# Substitutions in a minibinder against a bacterial SET domain-containing protein

The binder covers a surface of a bacterial SET domain-containing protein made of strands near the start of the chain, neighbouring loops and a helical patch, where basic side chains mix with hydrophobic ones.

Target sequence: MTLYNSKNRNGLMVKRSSAGLGLFANKKIIQGTFITEYTGDLITTEEADKRGGKYLFRIDPKWVVDGKNRTNLARYINHCCRPNCEVIINRKMILIYALKDIMKGEEINYDYGKEYFLTYIKPHGCLCPYCKANGFLK

Starting binder, 91 residues: MVKENVYKLKDEDGNEHTLNIYDDPDDDDPGYSEFIVTLPLTEDDDDFVQILYVSDNPSGDPTEDDLKEIIEILSKIVGKKYTLLKKVPVN

Backbone model:
Amino acid sequence: MTLYNSKNRNGLMVKRSSAGLGLFANKKIIQGTFITEYTGDLITTEEADKRGGKYLFRIDPKWVVDGKNRTNLARYINHCCRPNCEVIINRKMILIYALKDIMKGEEINYDYGKEYFLTYIKPHGCLCPYCKANGFLK
Amino acid sequence: MVKENVYKLKDEDGNEHTLNIYDDPDDDDPGYSEFIVTLPLTEDDDDFVQILYVSDNPSGDPTEDDLKEIIEILSKIVGKKYTLLKKVPVN
């Protein structure tokens, strides 16, 4: 199966990051710009708990988006404790916007939230740019 | 760890390009490989093609047949003929 993401649409590229693969700006992105939507199957919390997976995005107590499909570019957006993007949930859509100007070559990131961080990131040490630069790996 | 394979291609105009292929495995790998394939079209990487390619071989490395098919797909998308020059060692 072949999926095409031809041309530099929206100026985003998937590349190697310190935390696996990441999403990177391939052109300058102005503060406030819409980046992408975290897309996927809209499923109940019960189905999400049964299914499992690392791309489950909880939007409210009842609903979860399973962003496992690789057409969901937002699945490649890594966590940062001092992020350059924010997540806005509107009518069950998970929308990602630039919090500040993002220069060409910079990695796109947002704060995954305290619960996710304490459960899945902190036990292994946070590899985000802020934590690496400030030595917060314990 | 992300497995990476890097190749040099030559286009019909004689320009060299770097083809990058990442194996992007998930925990529930269904017995095939899924590759993120990137071909920058300009020296400054301002323009590029990026595709998801599925290989029947679950090894996480592209086979010779995978590479042939990938190059044919990229040539069709870009409208230029590419030939494989070599695989580049990854550090």

Every structure here, and every gain, loss or tie, comes from computation rather than measurement. Each variant alters the incumbent, the best binder so far, and is compared with it.

## p.Val2Tyr and p.Phe48Tyr

What happens with tyrosines at binder positions 2 and 48?

Predicted binding is weaker. Val2 lies against target Gly20 and Leu21, and Phe48 against target Asn8, Met13 and Asn26. The variant cannot be placed reliably, and neither substitution can be blamed alone.

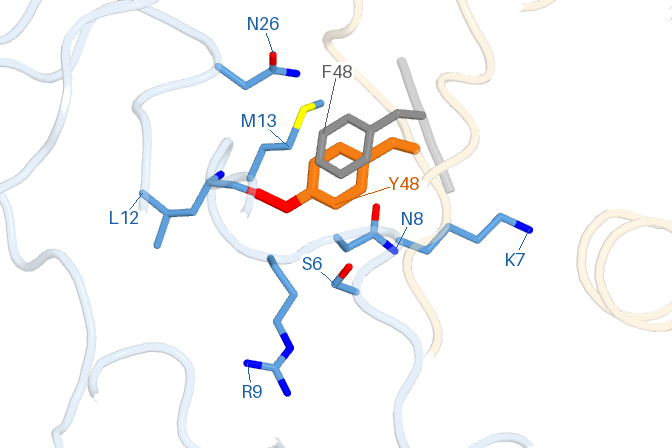
The p.Phe48Tyr site near target Asn8, Met13 and Asn26, with the old side chain gray, the new orange and target residues blue. Here and below, any dashes link polar atoms that lie close in one sampled model; the description keeps to bonds found in a majority of the models.

## p.Phe48Leu

How does leucine fare at position 48, in the binder's fourth strand?

It brings a large predicted loss, leaving the binding arrangement uncertain. Leucine is hydrophobic too, so the ring's breadth probably matters for covering target Met13 and Asn26.

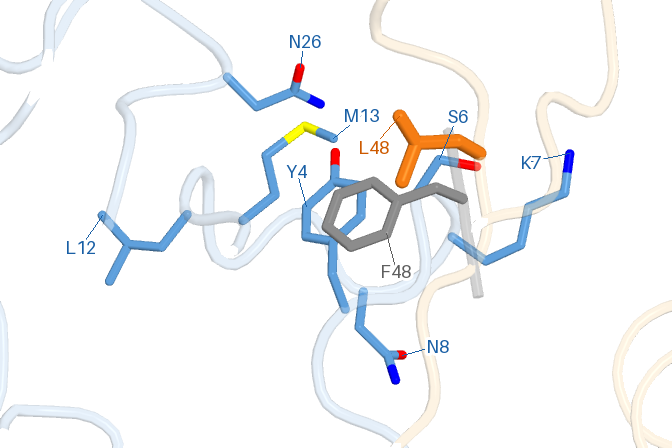
The p.Phe48Leu site near target Asn8, Met13 and Asn26.

## p.Asp45Ile

What if the binder's loop residue Asp45 becomes isoleucine?

Predicted binding is much weaker. Asp45 makes a backbone hydrogen bond to target Asn26. A branched, hydrophobic residue might distort this loop, but the variant yields no dependable model to check.

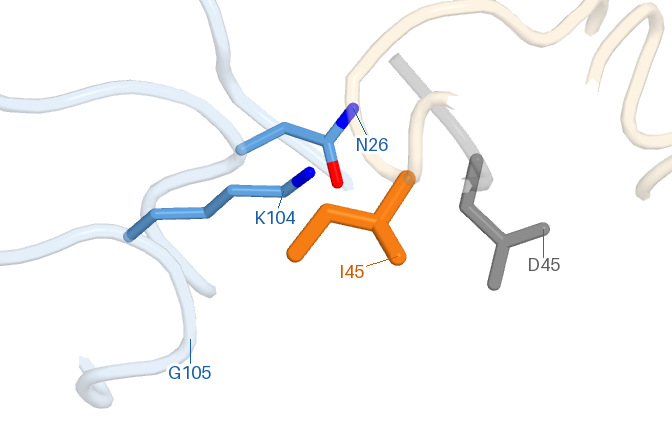
The p.Asp45Ile variant laid onto the earlier design's pose, near target Asn26 and Lys104.

## p.Glu34Phe

What comes of exchanging a third-strand acid for phenylalanine?

A predicted gain follows, and Phe34 joins the incumbent. It gives up glutamate's salt bridge to target Arg70 but still rests against that residue, possibly through a cation–π interaction. Binder Asp24 loses its packing against target Arg70 and Tyr76.

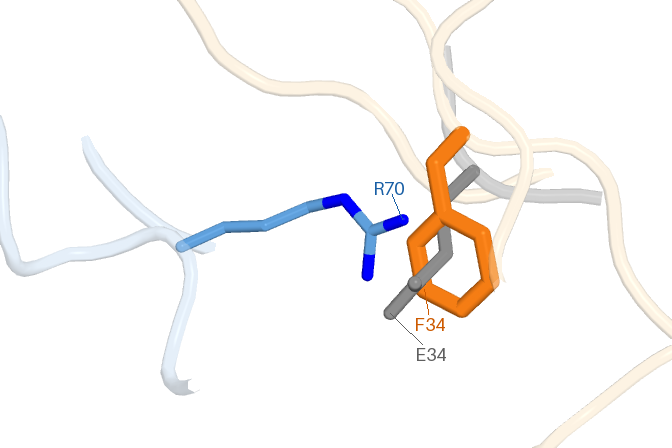
The p.Glu34Phe site beside target Arg70.

## p.Asp44His

How does histidine compare with aspartate at loop position 44?

Predicted binding is about level, so Asp44 stays. Its backbone hydrogen bond to target Lys104 disappears and His44 finds no lasting partner, suggesting that this bond contributes little.

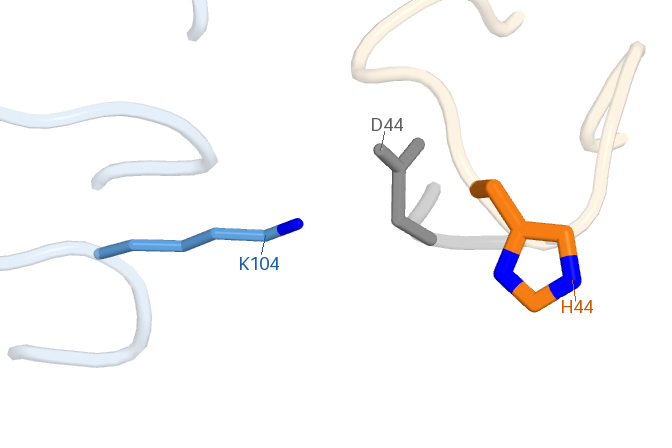
The p.Asp44His site near target Lys104.

## p.Tyr22Phe

What does removing the hydroxyl from binder Tyr22 do?

Predicted binding hardly changes, and tyrosine is retained. Either ring reaches from the second strand to target Lys15, Arg16 and Leu21. The hydroxyl appears dispensable, although some fourth-strand contacts lapse.

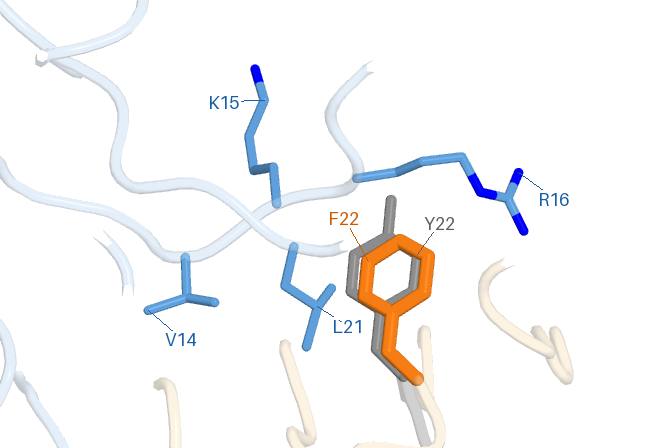
The p.Tyr22Phe site with target Lys15, Arg16 and Leu21.

## p.Gln50Trp

What if tryptophan replaces the fourth strand's Gln50?

The result is a predicted loss. Trp50 keeps the backbone pairing with target Ser6 and touches target Tyr4 and Arg9. That apparently fails to compensate for losing glutamine's packing against target Val14 and hydrogen bond to its backbone.

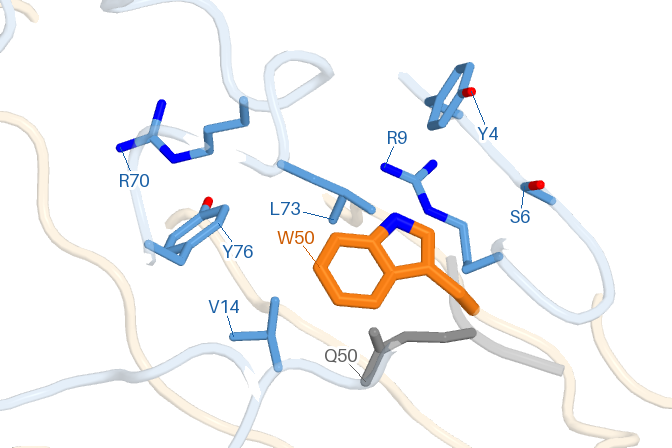
The p.Gln50Trp site among target Tyr4, Ser6, Arg9 and Val14.

## p.Phe34Gln

How does a neutral amide perform at position 34?

Predicted binding weakens. Gln34 only grazes target Arg70, and binder Asp24 loses its bonds to target Arg70 and Tyr76. Binder Asp27 gains links to target Lys54, Tyr55 and Arg75, but the contacts around Arg70 seem to count for more.

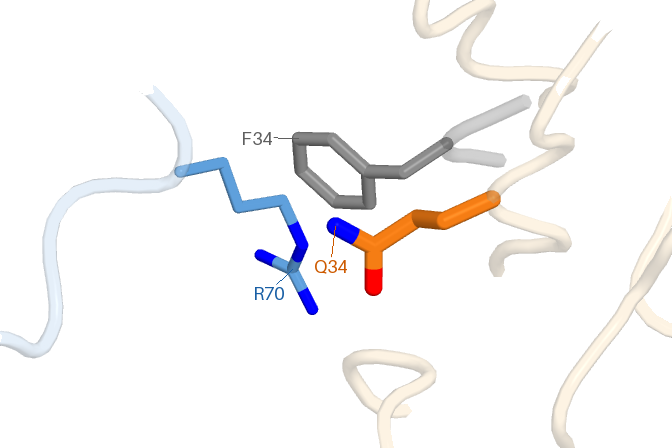
The p.Phe34Gln site beside target Arg70.

## p.Gln50Asn

What follows from shortening binder Gln50 by one carbon?

Binding is predicted to be weaker. Asn50 still hydrogen-bonds to the backbone of target Val14, but loses the packing there and the backbone pairing with target Ser6. Glutamine's length may permit all three together.

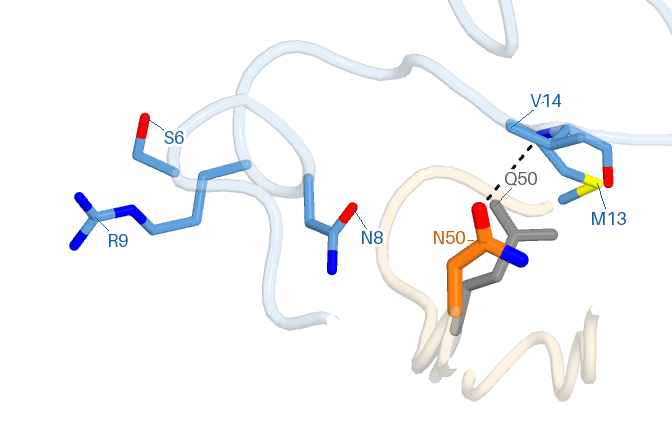
The p.Gln50Asn site near target Ser6 and Val14.

## p.Asp28Trp

What does a bulky ring do at loop position 28?

The prediction is essentially unchanged, and the incumbent stands. Asp28 scarcely reaches target Lys68, while Trp28 leans on target Gly53. This added contact appears to be worth little.

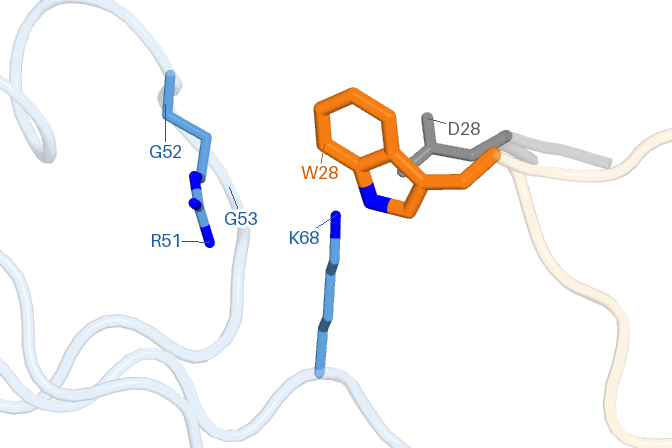
The p.Asp28Trp site near target Gly53 and Lys68.

## p.Phe48Asp

How does position 48 respond to a negative charge?

Predicted binding is weaker. Asp48 touches only target Met13, losing the incumbent's contacts with target Asn8, Arg9 and Asn26. A short acid probably cannot cover the same surface as the ring.

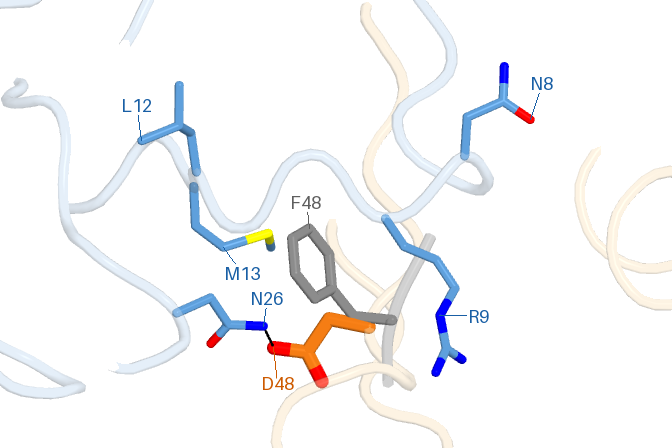
The p.Phe48Asp site among target Asn8, Arg9, Met13 and Asn26.

## p.Asp24Met and p.Asp47Ser

What if two loop aspartates become methionine and serine?

The predicted loss is large, with no trustworthy placement of the binder. In the incumbent, Asp24 bonds to target Arg70 and Tyr76, and Asp47 to target Asn8. Removing the Asp24 salt bridge is a plausible cause, but the pair's effects cannot be separated.

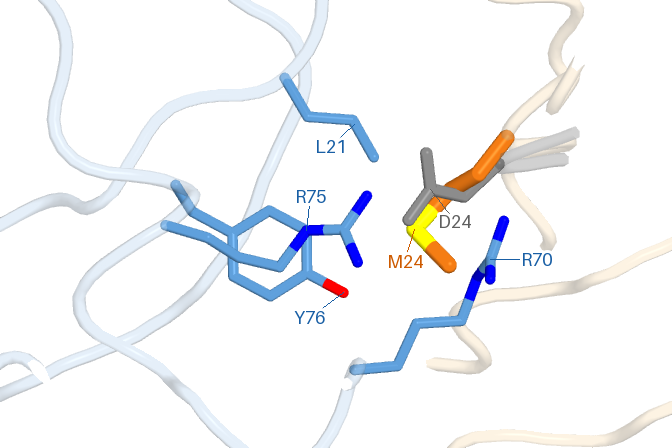
The p.Asp24Met site among target Leu21, Arg70, Arg75 and Tyr76.

## p.Tyr32Lys and p.Pro40Tyr

How do a loop lysine and a third-strand tyrosine fare together?

Predicted binding is stronger, and both are carried forward. Tyr40 settles against target Met13, where proline has no stable contact, although binder Asp47 and Phe48 lose hydrogen bonds to target Asn8. Neither residue at position 32 holds a target contact. The new packing may explain the gain, but neither substitution is tested alone.

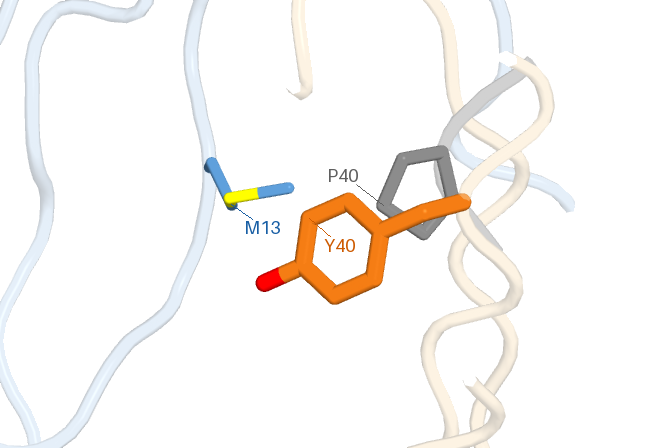
The p.Pro40Tyr site beside target Met13.

## p.Pro30Glu

What happens when the binder's loop residue Pro30 becomes glutamate?

There is a predicted gain, and Glu30 enters the incumbent. Neither residue consistently touches the target, but neighbouring binder Asp29 gains a salt bridge to target Arg70. The effect may be indirect, through a freer loop or extra negative charge.

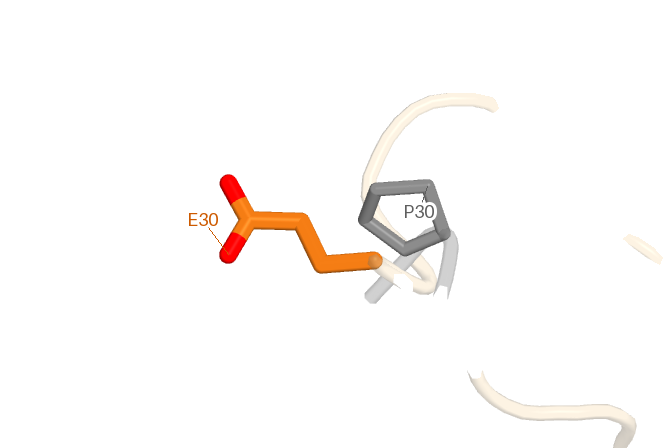
The p.Pro30Glu site, with no target residue close enough to draw.

## p.Asp24Glu and p.Phe34Met

What results from a longer acid at 24 with methionine at 34?

Predicted binding is far weaker. Glu24 contacts target Gly20 and Leu21 but lacks aspartate's salt bridges to target Arg70 and Arg75 and its hydrogen bond to target Tyr76. Met34 still meets target Arg70, while binder Asp26 loses its bridge there. The disrupted charge network may be responsible, though either substitution could contribute.

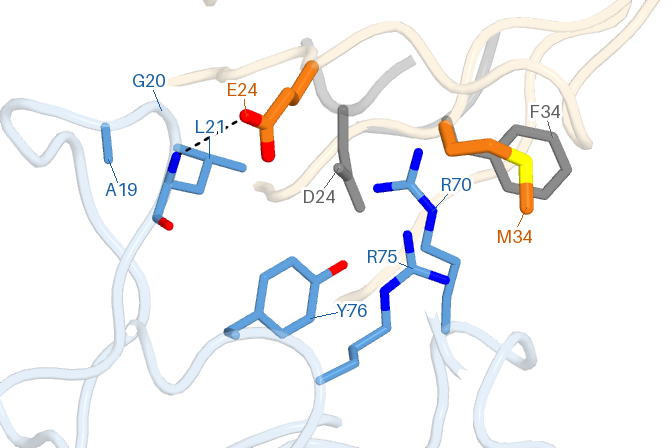
The p.Asp24Glu and p.Phe34Met sites with target Leu21, Arg70, Arg75 and Tyr76.

## p.Asp26Val

How does valine do in place of the loop's Asp26?

It gives a predicted loss. Val26 lies against target Arg70 but cannot form aspartate's salt bridges to target Arg70 and Arg75. Charge seems to suit this spot better than nonpolar contact.

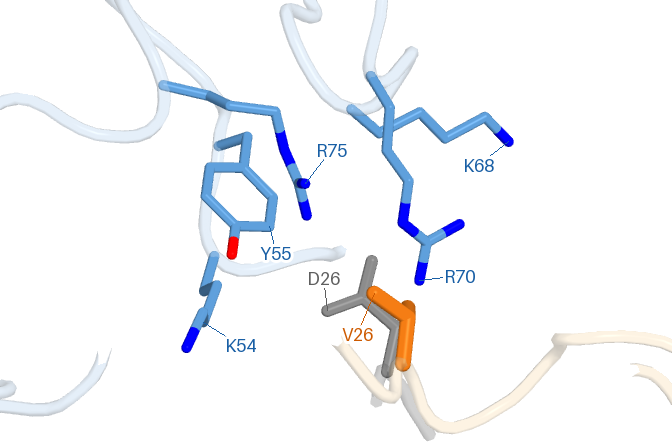
The p.Asp26Val site near target Arg70 and Arg75.

## p.Tyr22Ile and p.Ile36Phe

What if position 22 gives up a ring while position 36 acquires one?

Predicted binding is similar, and neither is kept. Ile22 loses target Leu21, while Phe36 adds target Leu21 and Tyr76 to the existing contact with target Val14. The changes may offset each other.

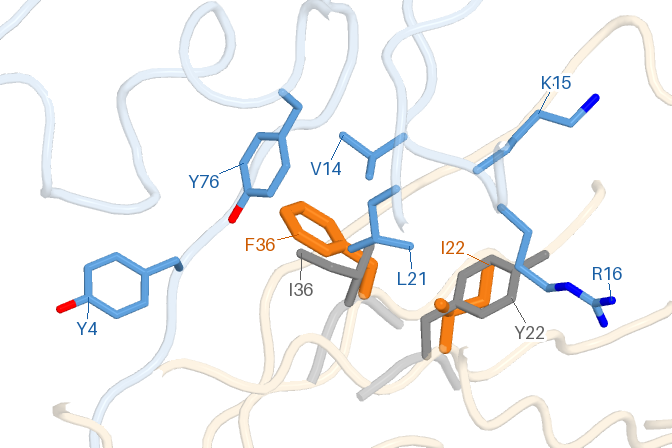
The p.Tyr22Ile and p.Ile36Phe sites with target Val14, Arg16, Leu21 and Tyr76.

## p.Pro25Asn and p.Phe34Leu

What do asparagine at 25 and leucine at 34 do together?

They weaken predicted binding. Position 25 only brushes target Arg70 either way, and Leu34 still contacts that arginine, while fourth-strand contacts rearrange. Losing the ring may matter, but the contacts offer no clear explanation and neither change is isolated.

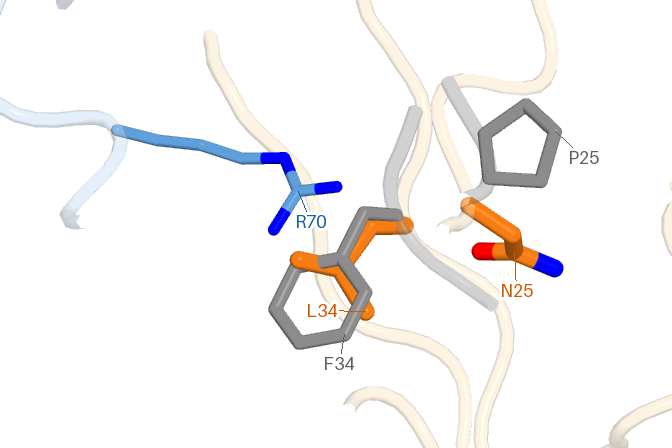
The p.Pro25Asn and p.Phe34Leu sites beside target Arg70.

## The design with p.Pro30Glu, p.Tyr32Lys, p.Glu34Phe and p.Pro40Tyr

These four substitutions give the best design overall, with a confidently modelled interface and much stronger predicted binding than the start.

Final sequence: MVKENVYKLKDEDGNEHTLNIYDDPDDDDEGKSFFIVTLYLTEDDDDFVQILYVSDNPSGDPTEDDLKEIIEILSKIVGKKYTLLKKVPVN

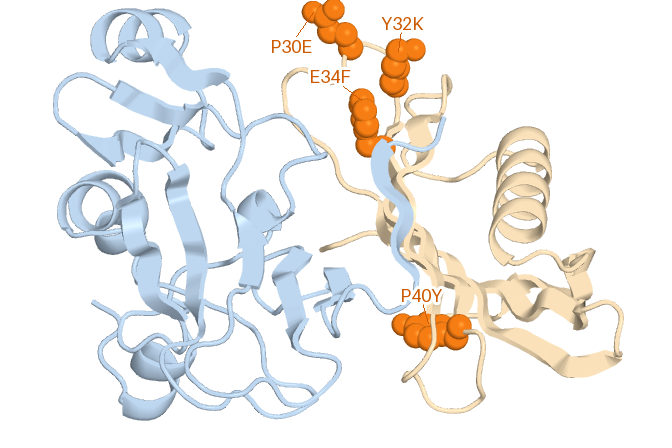
The final complex, with the target pale blue, the binder pale orange and side chains that differ from the start as orange spheres.

What does this target want from a binder?

Around target Arg70 and Arg75, the predictions favor an acidic binder loop, with aspartates at 24, 26 and 29 and glutamate at 30, accompanied by phenylalanine at 34. At target Met13 they favor binder Phe48, possibly helped by Tyr40. Binder Gln50 and Leu52 pair with the target's backbone, and glutamine also reaches target Val14. Position 22 accepts either tyrosine or phenylalanine, while 28 and 44 tolerate the replacements tried.

The predictions disfavor hydrophobic replacements for binder Asp26 or Asp45, smaller residues at 48, a shorter or bulkier residue at 50, and glutamine at 34. Changing Asp24 also looks risky, although that evidence comes only from paired substitutions.